# Mutating a minibinder against a SPOR domain-containing protein

The surface this binder covers is built mostly from β-strands, with aromatic and positively charged side chains on show and loops at the margins. It belongs to a SPOR domain-containing protein from Candidatus Woesearchaeota, and the sequence used may be just one domain. All structures and binding effects here are predictions, with no measurements behind them.

The target: MTGLEKIVKGEFFIRFDEGMLKEEQARELLESAGIEIIYHYITGVYQVKVPEKDYDSAFSKLEEMKEKKYIKSIEPVYRTNAF

The 94-residue starting binder: MSESKLFRIARFLIKYVLIEELGVSIKNVYVALMPDDPPSIEVFARDEKGREFVLIFNLETQRIRVIYKDGDKIIEKPVDDELREKVMKILEER

This is the structural model for those sequences.
């Protein structure tokens, strides 16, 4: 059991289209979908947590934002301690 | 790209760029394979003081850069081409 590298359950990296949305608008979209912002990196990437309780509903809202081109990518978060 | 390769590359970049080159004591590290333009491997790290470091390996250009804050300034530095060659060897393995 050496779970040194693993997916972080319910967490995703989100990259918004900064030509379409400013930071305040991006934050509002995430919060209105019930999605917690864990961190906003200096490259503009958001690390977010989709709640387990309403996972399908909240994730569907993320996919809708991507279909509307507000979000460029939604990617799983991996953690590593082996360095 | 397999998860094994993703993590091998991430660990290599953390060791040689953050720990050895920059002398950073890393506490938290997250990794993603980003498929957007351009596709990249991105390593998101925080040191023990809470400073943020982002390593980006551009899979299209094969260039590596590190991004961090120095006070209010955002610093973006390219990484040595010797490290790029070592990363490419990992990518080319079976």
């Amino acid at each position: 059991m050496t779970g040194l590298e693993k997916i972080v359950k319910g967490e995703f990296f989100i990259r918004f289209d900064e030509g379409m949305l400013k930071e305040e608008q991006a934050r509002e979209l995430l919060e209105s979908a019930g999605i917690e912002i864990i961190y906003h990196y200096i490259t503009g990437v958001y690390q977010v947590k989709v709640p387990e309780k309403d996972y399908d509903s909240a994730f569907s809202k993320l996919e809708e934002m991507k279909e509307k081109k507000y979000i460029k990518s939604i990617e799983p978060v991996y953690r590593t301690n082996a360095f | 790209m397999s998860e094994s390769k993703l993590f091998r590359i991430a660990r290599f970049l953390i060791k040689y760029v953050l720990i050895e080159e920059l002398g950073v004591s890393i506490k938290n590290v997250y990794v993603a394979l980003m498929p957007d333009d351009p596709p990249s491997i991105e390593v998101f790290a925080r040191d023990e003081k809470g400073r943020e470091f982002v390593l980006i390996f551009n899979l299209e250009t094969q260039r590596i850069r590190v991004i961090y804050k120095d006070g209010d300034k955002i610093i973006e530095k390219p990484v040595d081409d010797e490290l790029r060659e070592k990363v490419m060897k990992i990518l080319e393995e079976r």

The binder's first strand pairs with the target's backbone, V29 with T80 and V31 with Y78. Its first helix lies against target E5, Y78, A82 and F83, while its other strands cover the target's stretch from Y39 to V45. Each round mutates the template, meaning the best design so far.

## Round 1: F7→R, V29→W, V54→T

Together, these mutations are expected to hurt badly. Binder F7 rests against target E5 and Y78, whereas arginine leaves both and brings its positive charge near target K6. W29 loses valine's contact with target F83, and T54 still meets target T43. Charge repulsion and bulk are both plausible causes. The template stays.

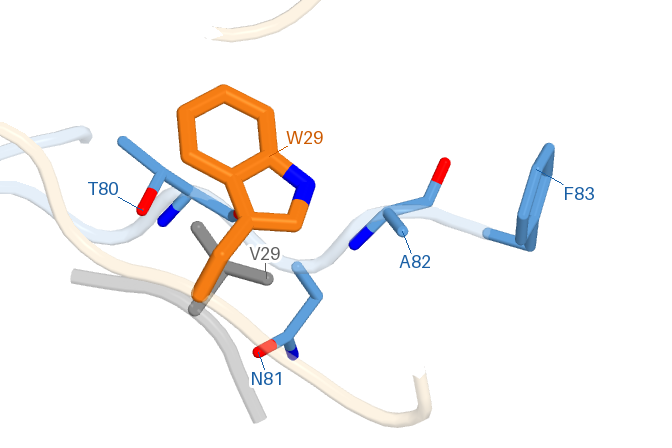
V29→W beside target T80, N81, A82 and F83, with the old side chain gray, the new one orange and target residues blue. Throughout, dashed lines are the polar contacts of just the one model drawn; some don't hold up in repeat predictions, and the text doesn't count them.

## Round 2: R11→W, D36→N, E52→K

The modelled interaction gets much weaker. The binder gives up R11's salt bridge to target E5 and D36's to target R15. On its third strand, E52 hydrogen-bonds to target Y39 and the backbone of I42, but lysine only leans on Y39. Any of these losses could matter, and none of the mutations is kept.

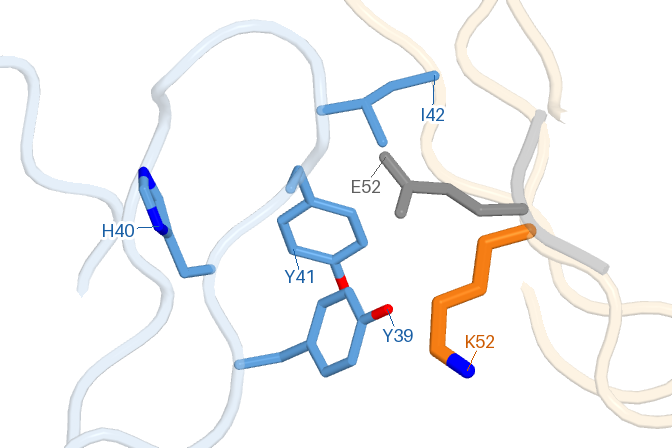
E52→K with target Y39, H40, Y41 and I42.

## Round 3: V29→Y

This single mutation is expected to hurt a great deal, so valine stays. Tyrosine preserves the backbone pairing with target T80, but both it and binder I26 lose touch with target F83. A large ring probably fits this corner poorly, which would also agree with the tryptophan result.

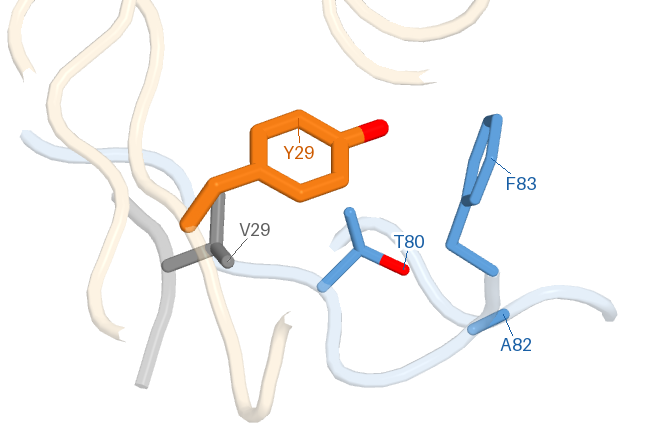
V29→Y near target T80, A82 and F83.

## Round 4: M34→F

The modelled interaction gets stronger. At the end of the binder's first strand, methionine touches target F13 and E75, and phenylalanine extends that reach to R15 and S73. The backbone of binder D36 and D37 now hydrogen-bonds to target R15, while binder E42 loses its salt bridge there. A flat, rigid ring likely covers this patch better than a flexible chain. F34 joins the template.

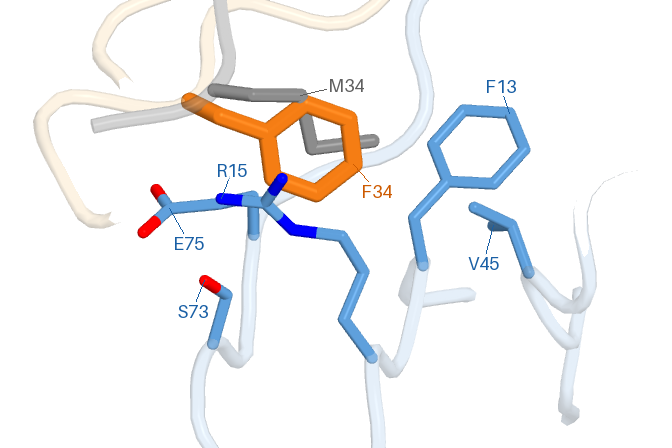
M34→F among target F13, R15, V45, S73 and E75.

## Round 5: R11→A, V29→A, D37→E

Predicted binding holds steady, and the template is unchanged. A11 cannot form the salt bridge to target E5, and E37 drops a backbone hydrogen bond to target R15. A29 keeps its backbone pairing with target T80 but no longer reaches F83. The lost contacts seem dispensable, although the return of binder E42's salt bridge to target R15 may compensate.

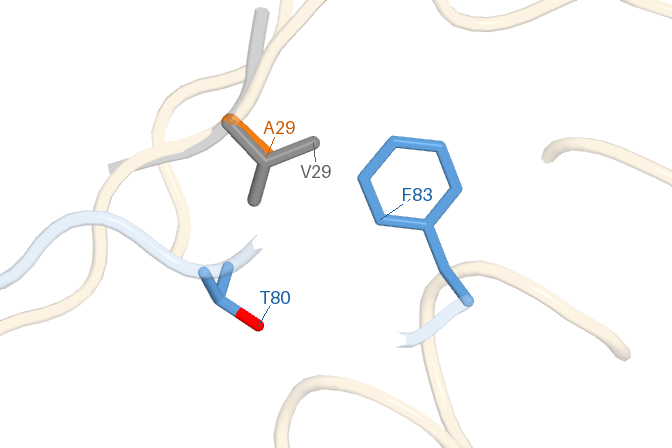
V29→A next to target T80 and F83.

## Round 6: Y30→F

Removing this hydroxyl is expected to make little difference. On the binder's first strand, the ring still lies against target V8, F13, V77 and R79, and now also Q47. The ring itself appears to do the work. Tyrosine remains in the template.

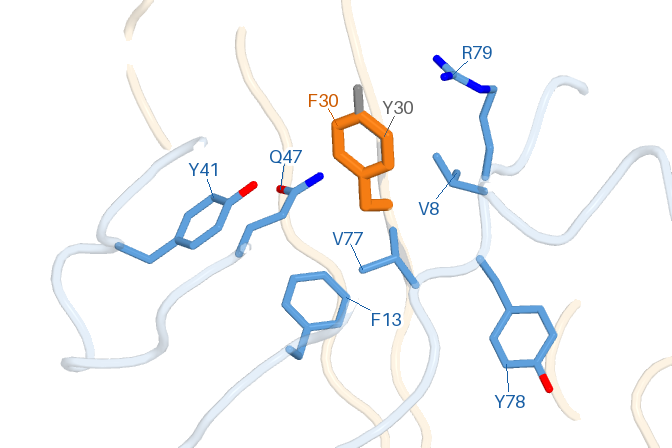
Y30→F with target V8, F13, Y41, Q47, V77, Y78 and R79.

## Round 7: I26→V

The modelled interaction is about the same. Both side chains reach target F83 from a binder loop, so the smaller hydrophobic group seems sufficient. The mutation is not carried forward.

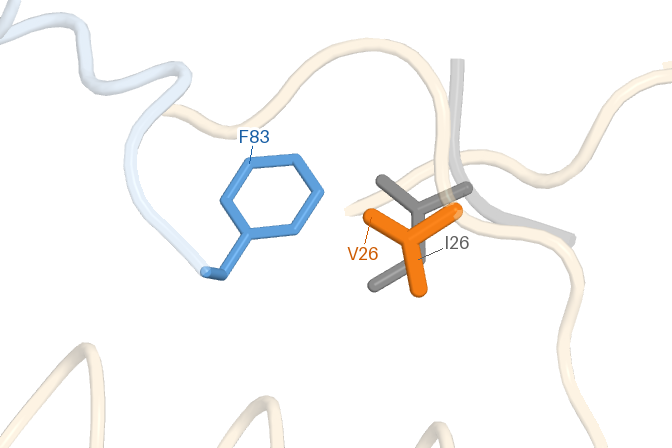
I26→V beside target F83.

## Round 8: I19→S, Y30→R, I56→M

This combination is expected to hurt substantially and is dropped. Serine in the binder's first helix loses isoleucine's contact with target F83. R30 loses target V8 and puts a positive charge beside target R79, while binder position 56 remains peripheral. Less hydrophobic cover and charge repulsion are likely culprits, but their shares are unknown.

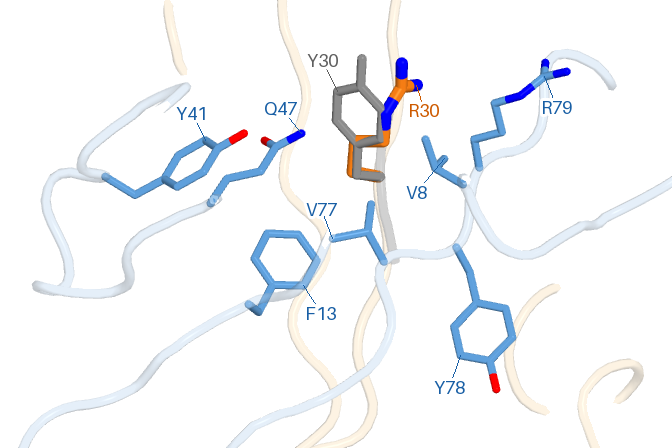
Y30→R with target V8, F13, Y41, Q47, V77, Y78 and R79.

## Round 9: V29→A, Y30→F, D37→P

No real change in binding is predicted, so the template stands. A29 holds its backbone bond to target T80 and this time touches F83, while F30 keeps a ring against target F13 and V77. P37 has no lasting contact with the target, again suggesting that the binder can do without D37.

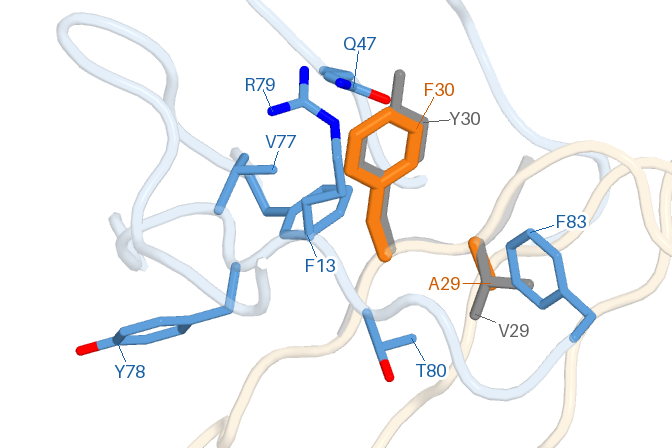
Y30→F and V29→A with target F13, Q47, V77, Y78, R79, T80 and F83.

## Round 10: F7→P, I56→Y, I67→T

The modelled interaction weakens sharply, and the set is discarded. P7 abandons target E5 and Y78, and binder E3 and R11 lose their polar links to those residues. Y56 finds no steady partner, while T67 touches target I42 and T43. Proline may distort the binder's first helix, though it is not tested alone.

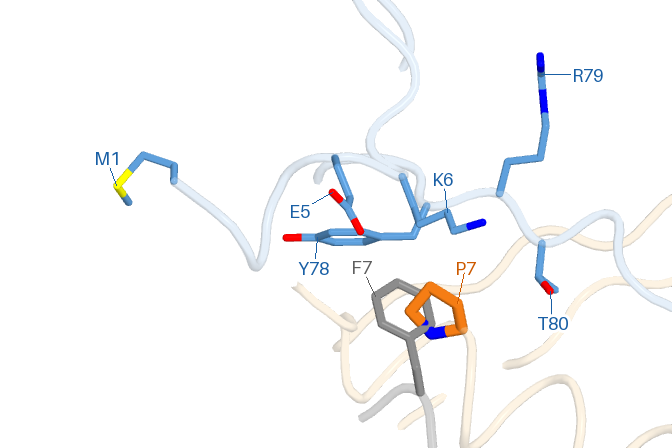
F7→P near target M1, E5, K6, Y78, R79 and T80.

## Round 11: K15→R

This swap is expected to be neutral. Lysine in the binder's first helix has no steady contact, and arginine only grazes target F83. The position probably lies too far out to matter much, and lysine stays.

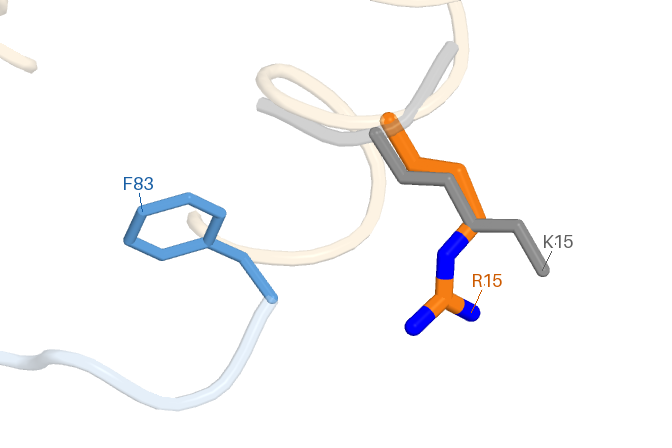
K15→R with target F83.

## Round 12: R11→Y, Y30→F, E52→G

Here the modelled interaction gets weaker, leaving the template as it is. Y11 trades target E5 and A82 for F83, and F30 keeps the ring's contacts. G52 has a backbone hydrogen bond to target Y39 but lets go of Y41 and I42. Since F30 is neutral alone, suspicion falls on the other two mutations.

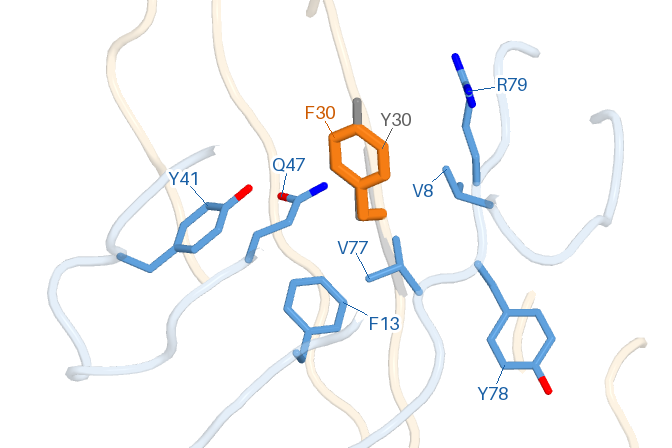
Y30→F among target V8, F13, Y41, Q47, V77, Y78 and R79.

## Round 13: I26→L, N28→E, Y30→W

These mutations are expected to help. Binder N28 has no steady partner, but glutamate forms a salt bridge with target R79. Next to it, W30 exchanges target V8 for Y78 while retaining F13, V77 and R79, and L26 still touches target F83. The charge pair and broader ring are both plausible contributors, though neither is isolated. All three mutations enter the template.

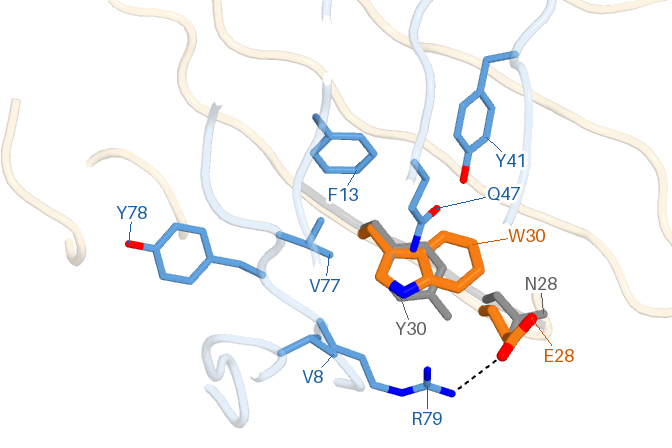
Y30→W and N28→E with target V8, F13, Y41, Q47, V77, Y78 and R79.

## Round 14: E28→I, A32→Y, F44→R

The modelled interaction gets far weaker, and the binder's placement is too uncertain to read new contacts. In the template, binder E28 pairs with target R79, A32 sits against target F13, and F44 covers target F13, Y41 and V45. Losing the charge pair, crowding F13 or putting a charge on a hydrophobic patch could each be responsible. Nothing is kept.

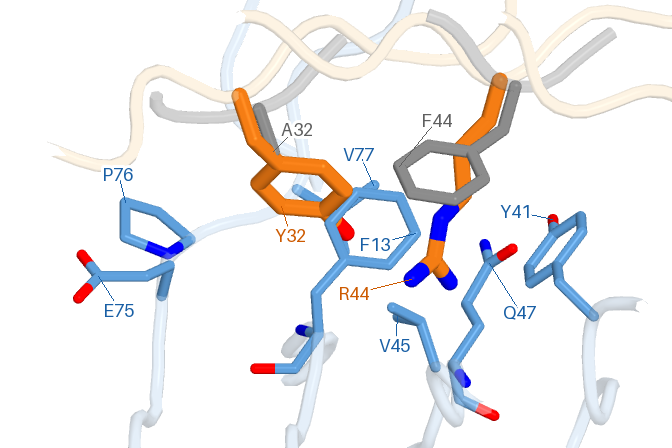
F44→R and A32→Y, laid onto the template's pose, with target F13, Y41, V45, Q47, E75, P76 and V77.

## Round 15: K27→R

Modelled binding hardly moves. At the start of the binder's first strand, either side chain carries the same charge and only brushes target F83. The template keeps lysine.

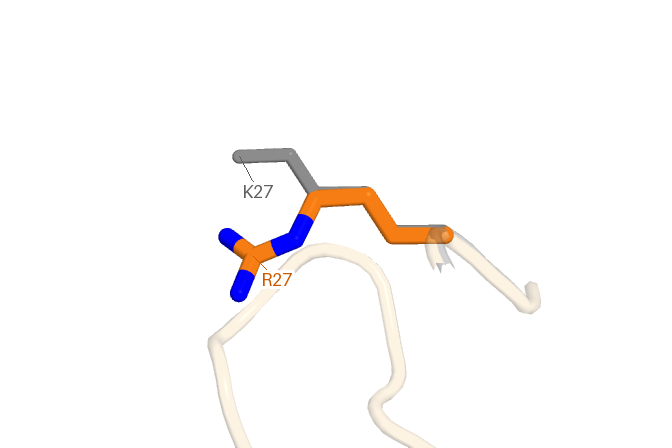
K27→R, with no target residue close enough to be drawn.

## Round 16: D36→E

Lengthening this acid is expected neither to help nor to hurt. The binder loop hydrogen-bonds to target R15 through its backbone, which glutamate can do just as well. Aspartate stays.

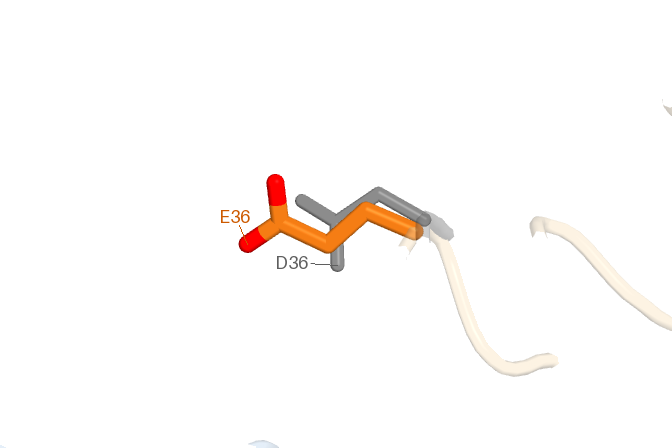
D36→E, with no target residue near enough to show.

## Round 17: V29→N

Asparagine is expected to hurt and is not adopted. It hydrogen-bonds to target T80, but valine's backbone pairing with that residue and its contact with F83 disappear. Alanine is tolerated here, so the trouble is probably a polar group disturbing the strand pairing rather than the loss of valine's bulk.

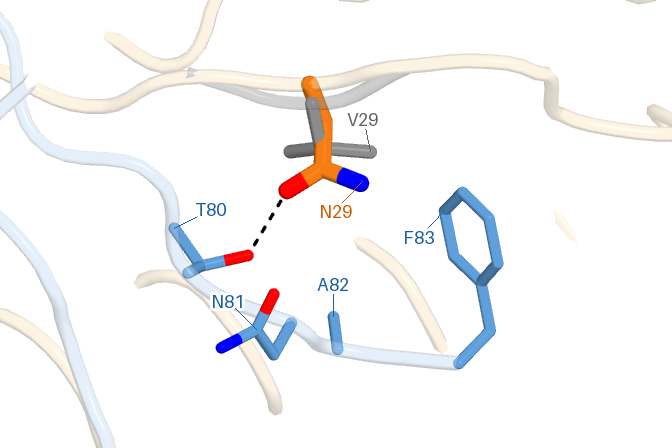
V29→N beside target T80, N81, A82 and F83.

## The resulting design

The best design comes from round 13 and carries I26→L, N28→E, Y30→W and M34→F. Its predicted binding is far stronger than the starting binder's, and its interface is modelled with confidence.

Its sequence: MSESKLFRIARFLIKYVLIEELGVSLKEVWVALFPDDPPSIEVFARDEKGREFVLIFNLETQRIRVIYKDGDKIIEKPVDDELREKVMKILEER

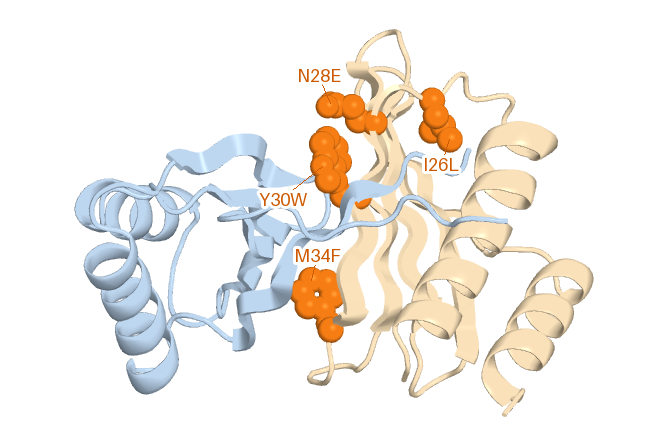
The final complex, with the target pale blue, the binder pale orange and the side chains that differ from the start as orange spheres.

## What this target wants

The predictions favor a binder strand paired with target Y78 and T80 through binder positions 31 and 29. Position 29 does best small and nonpolar, as valine or alanine, and large rings or asparagine are best avoided.

Along that strand, the models favor aromatic rings at binder positions 30 and 34, on either side of the contact with target F13. Phenylalanine at 34 is the one gain traced to a single mutation. Tryptophan at 30 and glutamate at 28, both facing target R79, are favored as part of a set.

Around this core, the predictions support hydrophobic binder residues at 19 and 26 against target F83, F7 against target Y78, a small A32 and aromatic F44 over target F13, and E52 bonded to target Y39 and I42. Most of that evidence comes from combined mutations, as do the warnings against proline in the first helix and positive charges at binder positions 7, 30, 44 and 52. Conservative swaps at binder positions 15, 26, 27 and 36 are expected to change little.